Researcher: The binder covers a mostly helical surface of a DUF4332 domain-containing protein from Bythopirellula goksoeyrii.

The target sequence is MVQWTLQSNACDVLSLGPRAAGRLATVGVRTVAELLATKPQAAADGQFSAETVTAWQREAKLLVALPQLPSDAARVLAAIGVGSAEQLLHSTPTQLIAEIESLWRSENAHTWKKVLEKPTVRAVCAWIGIAQQASSSRAA

The starting minibinder is SDEAVQQEMFSIMVAIVKYYDQGDKEKAFEARDKAKEIIEHHHHHHHHHVHEDLEELFRDLDEELVKN

Predicted complex (target, then binder):
């Protein structure tokens, strides 16, 4: 189990390639904390849209908050607009499955299918359970 | 209400997976039986199925876990 923090290198947390890592370095973003503080429009350029930067922020926030969450799960969740432990905690299996189906039917589906099998009902229930466990541990 | 039943079913589905992943099959089966009772009670009381999408989703989960 990898334990990321706000001080972790964002490129390591997100497993970014050299072009994306170079862009973040250019705009002065090294840590997760710095990434989260950045306005997506300020980091975006002709290669990386503001939406891409927003998805990076969602993914990093999930991974820091939820150490048990698999990194491929965080990437899918970020892509469908889930970007916090609180948001995942209040998600439903029906909602998540519908968003994942939409993602797998989208124009970009080929990218996802090359690296991941489509998440199942069991997977999304497990993800919600991870958020519940994290919330309960903090309250205890 | 339909919303309350849905929320209870979602909560039970998440619990089933948690118990299965922890290896606590006894608690997983108890939770699964409770979910089945909720579906059966809803049919009996309302003449209608709980939302077809919800029942299908639960059936998918149940089938996935039984195969393991």
């Amino acid at each position: 189990m990898v334990q990321w923090t706000l001080q972790s290198n964002a490129c390591d947390v997100l497993s970014l390639g050299p072009r994306a890592a170079g862009r973040l370095a250019t705009v002065g973003v090294r840590t997760v904390a710095e990434l989260l503080a950045t306005k997506p429009q300020a980091a975006a350029d002709g290669q990386f849209s503001a939406e891409t930067v927003t998805a990076w922020q969602r993914e990093a926030k999930l991974l820091v908050a939820l150490p048990q969450l698999p990194s491929d799960a965080a990437r899918v969740l970020a892509a469908i607009g889930v970007g916090s432990a609180e948001q995942l905690l209040h998600s439903t299996p029906t909602q998540l499955i519908a968003e994942i189906e939409s993602l797998w039917r989208s124009e970009n589906a080929h990218t996802w299918k090359k690296v991941l099998e489509k998440p199942t009902v069991r997977a999304v229930c497990a993800w919600i359970g991870i958020a519940q466990q994290a919330s309960s541990s903090r309250a205890a | 209400s339909d919303e309350a039943v849905q929320q209870e079913m979602f909560s039970i589905m998440v619990a089933i997976v948690k118990y299965y992943d922890q290896g606590d099959k006894e608690k997983a089966f108890e939770a699964r039986d409770k979910a089945k009772e909720i579906i059966e009670h809803h049919h009996h009381h309302h003449h209608h199925h709980v939302h077809e999408d919800l029942e299908e989703l639960f059936r998918d989960l149940d089938e996935e876990l039984v195969k393991n």

How do they meet?

Modeller: The binder's helices 1 and 3 lie across target residues T92 to I97 and T120 to I128, mostly through nonpolar contacts, while binder D21 forms a salt bridge with target R122. Every structure and outcome here is computed rather than measured. Each design is compared with the template, the best so far, and all mutations are in the binder.

Researcher: Is F10Y/V17I predicted to be deleterious to binding?

Modeller: Yes. Y10 keeps phenylalanine's contacts with target T92, P93 and T94 and adds a hydrogen bond to T94. I17, like valine, touches target R122, C125 and A126. Binder Y20 gains R122 as L65 loses it, none of which clearly explains the decline.

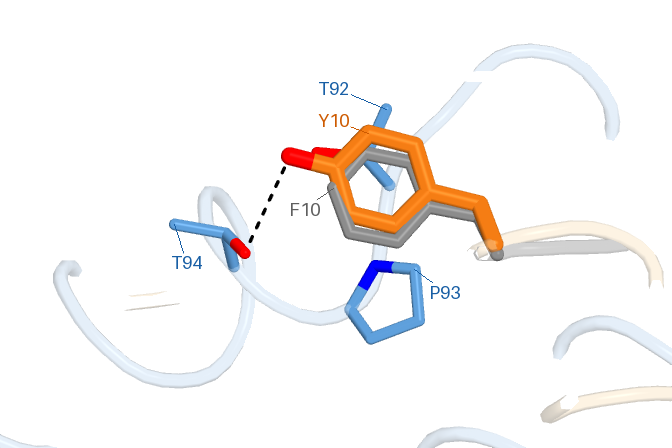
F10Y beside target T92, P93 and T94, with the old side chain gray, the new orange and the target blue. Only one of the repeated predictions is pictured each time, with dashes for its possible hydrogen bonds; a bond that most other predictions lack is treated as absent in the text.

Researcher: Classify the predicted effect of V17N/E64R: enhancing, neutral or detrimental?

Modeller: Strongly detrimental, with no reliable placement of the binder. N17 brings a polar group to valine's nonpolar contact. E64 hydrogen-bonds to target T120 and the R122 backbone, where an arginine might be repelled.

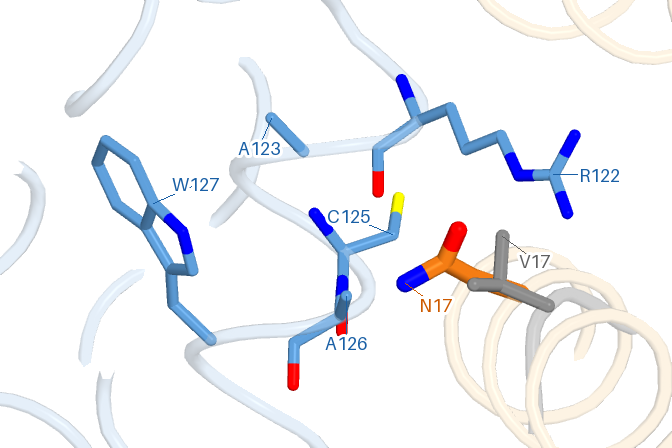
V17N overlaid on the template's pose, near target R122, C125 and A126.

Researcher: Does L61E/N68H weaken or strengthen the modelled grip?

Modeller: It weakens it greatly, leaving the pose uncertain. L61 covers target V121 and R122, whereas N68, in a loop, only grazes R122. Burying glutamate's charge is the likelier problem.

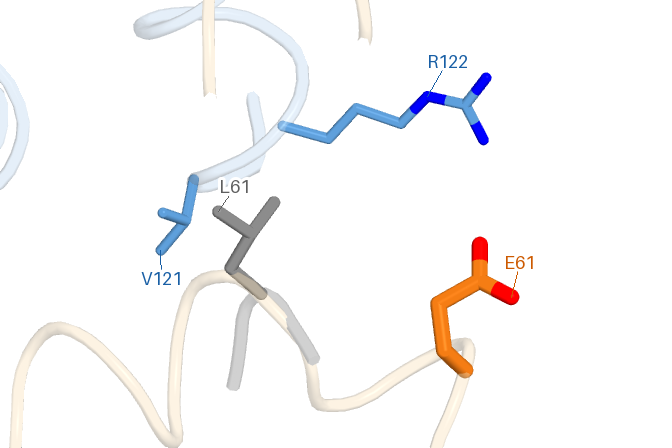
L61E overlaid on the template's pose, near target V121 and R122.

Researcher: Does F10Y/V17E improve predicted affinity?

Modeller: No, it drops sharply, and no dependable complex emerges. Y10 keeps a pose when paired with I17, so I suspect E17, which puts a charge against target C125 and A126.

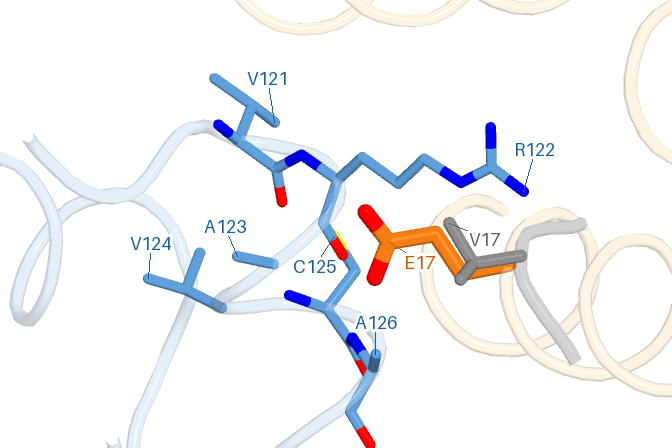
V17E overlaid on the template's pose, near target R122, C125 and A126.

Researcher: True or false: V17W/L61W would boost predicted affinity.

Modeller: False; it falls steeply, without a trustworthy pose. V17 and L61 both lie against target R122, and tryptophans are probably too bulky there.

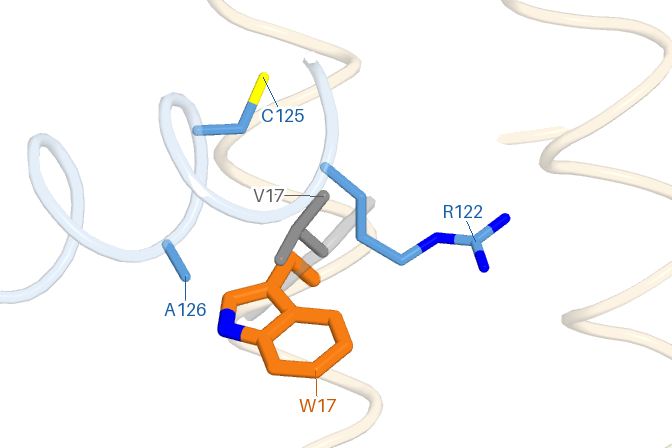
V17W beside target R122, C125 and A126.

Researcher: Is V14I/E64S expected to harm binding?

Modeller: Yes. I14 retains valine's contacts with target C125 and I128, but the short S64 loses glutamate's hydrogen bonds, a plausible cost. Helix 3 also engages differently: binder L57 leaves target P93, T94 and I97, while binder D53 and E56 reach V121.

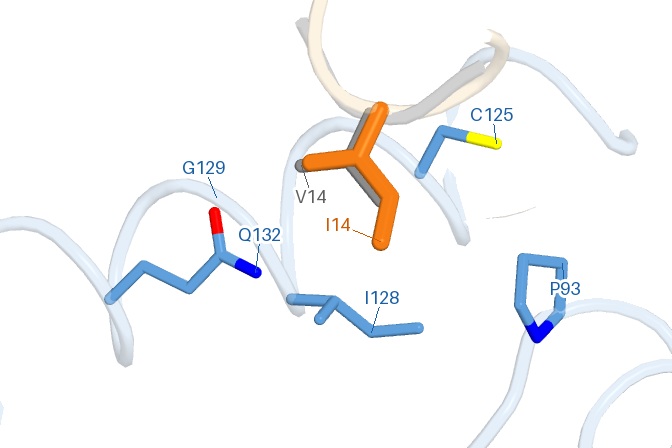
V14I beside target P93, C125 and I128.

Researcher: How would you classify the predicted effect of L57F/D60F?

Modeller: Very detrimental; the binder finds no convincing position. L57 nestles among target P93, T94, I97 and V121, while D60 just brushes V121. The rings may crowd this patch.

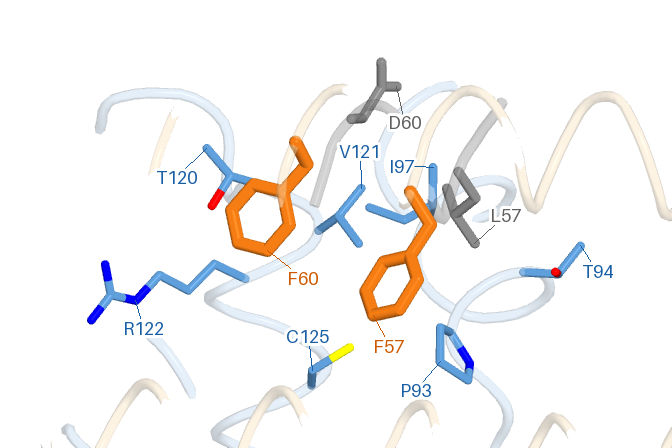
L57F/D60F overlaid on the template's pose, near target P93, T94, I97 and V121.

Researcher: Does F10N/L57V loosen or tighten the modelled grip?

Modeller: It tightens it, and this design becomes the template. N10 still touches target T92, P93 and T94, and its amide hydrogen-bonds to T94's side chain and backbone. The smaller V57 gives up P93 but keeps T94, I97 and V121. Binder M13 and V14 move from target C125 to P93, Y20 gains R122, and E64 loses its bond to T120. Smaller side chains may let the helices settle better, though neither mutation can be credited alone.

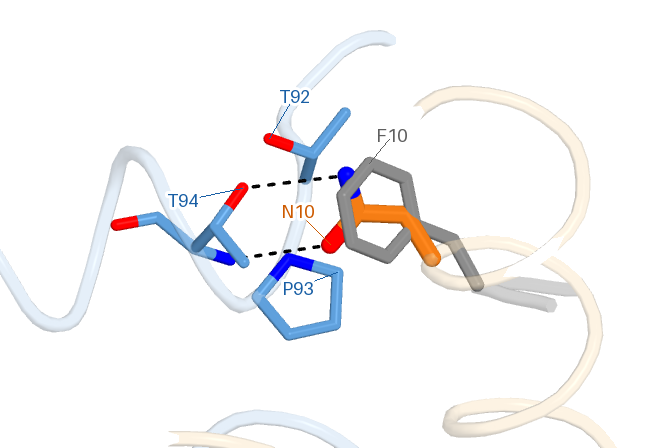
F10N beside target T92, P93 and T94.

Researcher: Does V14I/V17K improve on that template's computed affinity?

Modeller: No, it drops heavily, and the placement becomes unreliable. I14 is a modest enlargement against target P93 and I128. K17 is more suspect, bringing a positive charge to a nonpolar contact beside target R122.

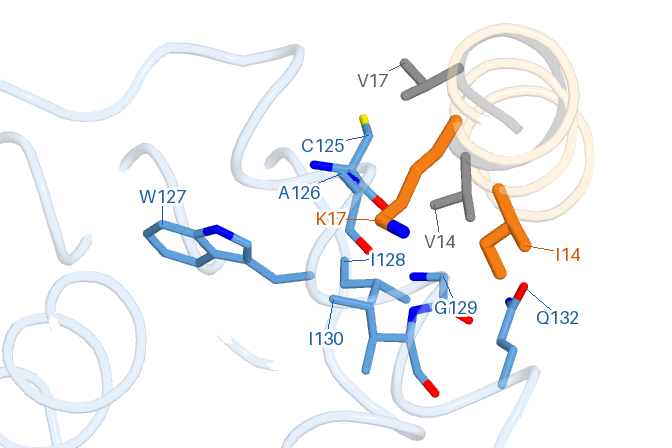
V14I/V17K overlaid on the template's pose, near target C125, A126 and I128.

Researcher: True or false: V14L/L65A would raise predicted affinity.

Modeller: False; it goes far down. L14 adds target C125 to valine's P93 and I128, but A65 loses leucine's contact with R122. Binder V17 also leaves target A126, and V57 leaves T94 and I97, suggesting that the helices sit less snugly.

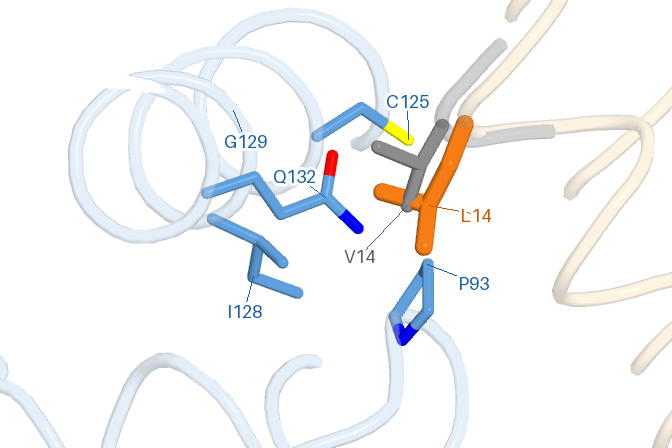
V14L beside target P93, C125 and I128.

Researcher: Is V14Y/L61F deleterious in the predictions?

Modeller: Yes, severely, with no credible bound arrangement. V14 meets target P93 and I128, and L61 meets V121 and R122. Either site may lack room for a ring.

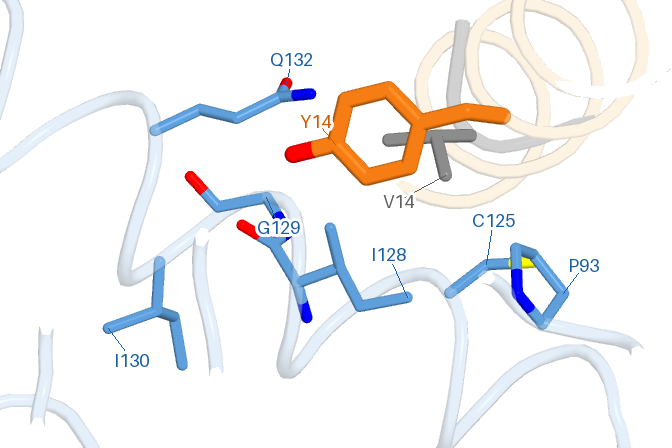
V14Y overlaid on the template's pose, near target P93, C125 and I128.

Researcher: Is D53L/L54R predicted to be enhancing, neutral or detrimental?

Modeller: Detrimental. L53, like aspartate, makes no lasting target contact, and R54 touches target T94 as leucine does. Binder E64 trades its contact and backbone bond with V121 for contact with R122. The cause remains unclear.

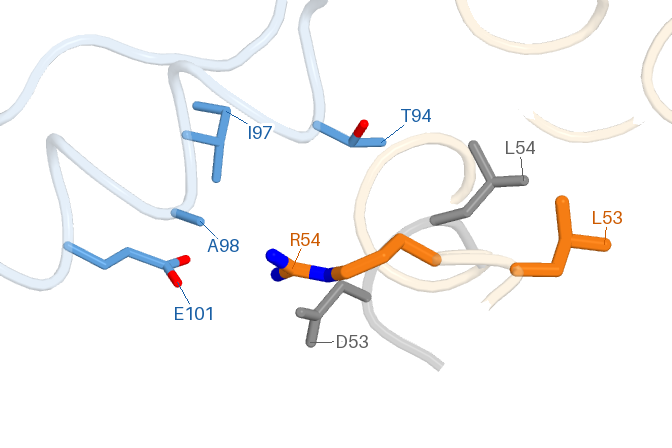
D53L/L54R near target T94, I97, A98 and E101.

Researcher: Does N10L/E64Y weaken or strengthen the computed grip?

Modeller: It weakens it drastically, leaving no well-defined pose. Leucine cannot reproduce N10's hydrogen bonds to target T94, and tyrosine is a poor substitute for E64's carboxylate at the backbone of V121 and R122. Both polar anchors are probably lost.

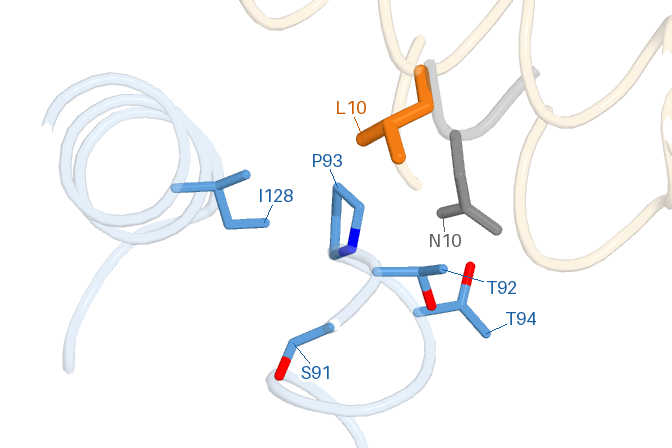
N10L beside target T92, P93 and T94.

Researcher: Does L61D/L65A improve predicted affinity?

Modeller: No, it plunges, and the binder's position is doubtful. Both leucines rest against target R122, with L61 also covering V121. Aspartate and alanine presumably strip away that nonpolar cover.

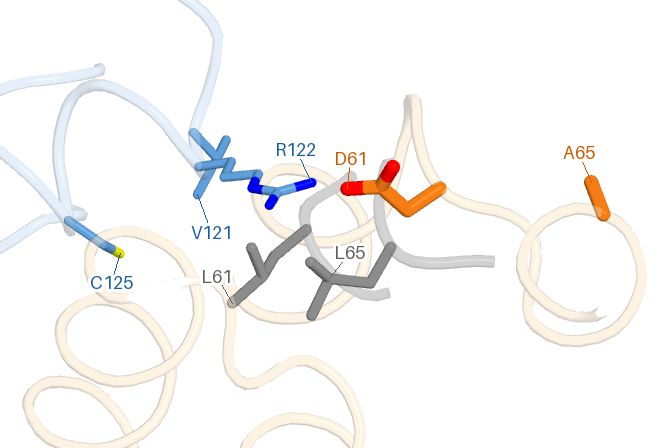
L61D/L65A overlaid on the template's pose, near target V121 and R122.

Researcher: True or false: N10F/L54Q would boost modelled affinity.

Modeller: False; it falls a long way. F10 keeps the contacts with target T92, P93 and T94 but loses asparagine's hydrogen bonds, and Q54 only skims T94, which leucine rests against. Binder V57 also loses I97. This fits a useful role for N10, although L54Q may share the blame.

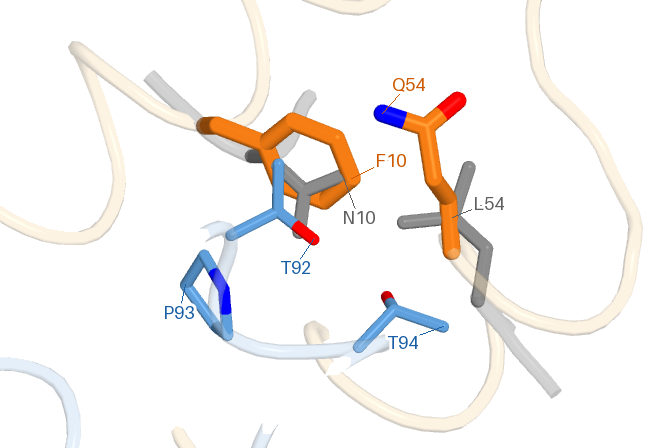
N10F/L54Q beside target T92, P93 and T94.

Researcher: Is M13Y/V17W expected to hurt binding?

Modeller: Yes, badly, with no pose to rely on. Y13 puts a ring where methionine touches target P93, and W17 again likely overfills the space against R122, C125 and A126.

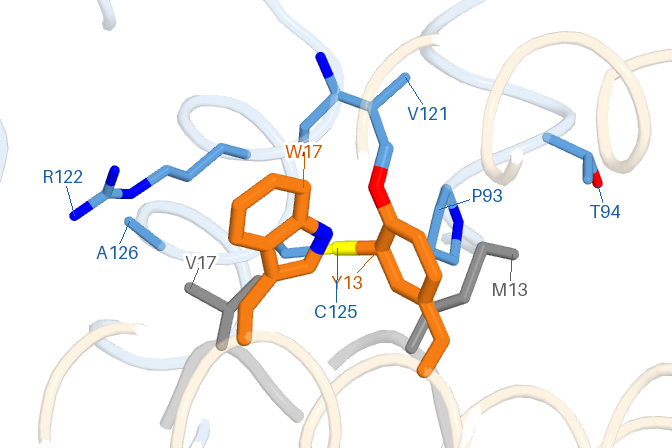
M13Y/V17W near target P93, R122, C125 and A126.

Researcher: How does D53F/D60T classify in the predictions?

Modeller: As enhancing, so it becomes the template, retaining N10 and V57. D53 has no stable target partner, whereas F53 lies against target T94 and A98. T60 turns aspartate's glancing touch on V121 into a proper contact. Both plausibly extend the nonpolar interface, but their shares are unresolved.

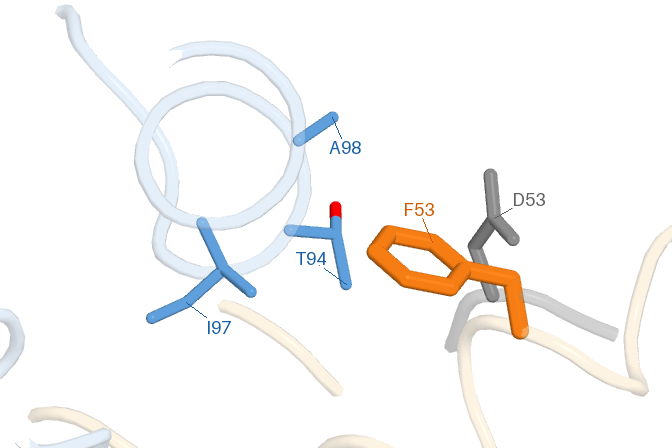
D53F beside target T94, I97 and A98.

Researcher: Does V14I/E56R weaken or strengthen the predicted grip?

Modeller: Neither; it is essentially unchanged, so the template stays. I14 keeps valine's contacts with target P93 and I128. R56 forms a salt bridge with target E101, where E56 has no steady partner. An exposed salt bridge may add little, or the mutations may offset each other.

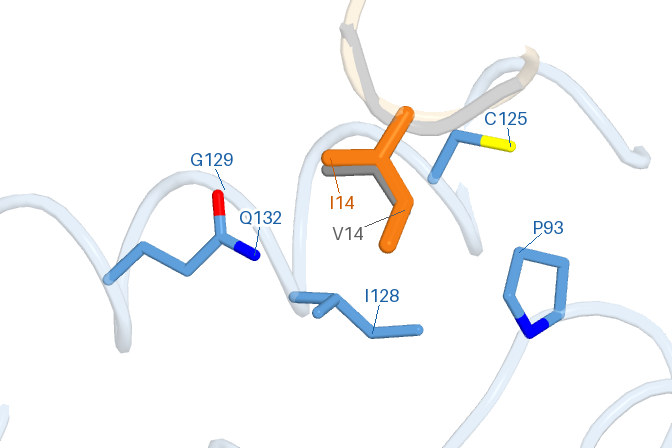
V14I beside target P93, C125 and I128.

Researcher: Which design is best overall?

Modeller: The one carrying F10N/D53F/L57V/D60T, predicted to bind far better than the start, with a confidently modelled interface.

Its sequence is SDEAVQQEMNSIMVAIVKYYDQGDKEKAFEARDKAKEIIEHHHHHHHHHVHEFLEEVFRTLDEELVKN

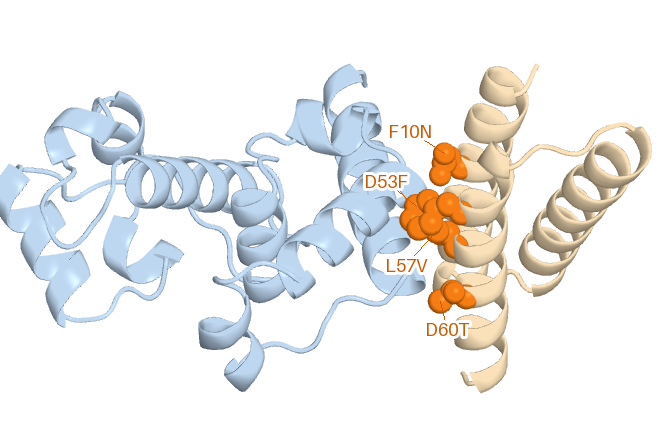
The final complex, with the target pale blue, the binder pale orange and side chains that differ from the start as orange spheres.

Researcher: What does this target want from a binder?

Modeller: The predictions favor a close-fitting nonpolar core with polar anchors, though paired mutations make individual preferences inferences. On helix 1, they favor N10 hydrogen-bonding to target T94, M13 against P93, valine or perhaps isoleucine at 14 against P93 and I128, and V17 against R122, C125 and A126. Binder Y20 and D21 engage R122 through side-chain contact and a salt bridge.

On helix 3, they favor F53 over target T94 and A98, L54 against T94, compact V57 among T94, I97 and V121, and T60 against V121. Leucines at 61 and 65 cover R122, and E64 bonds to the backbone of V121 and R122.

They argue against polar or charged residues at binder positions 17 and 61, aromatic rings at 13, 14, 17, 57, 60 and 61, and shortening E64 or L65.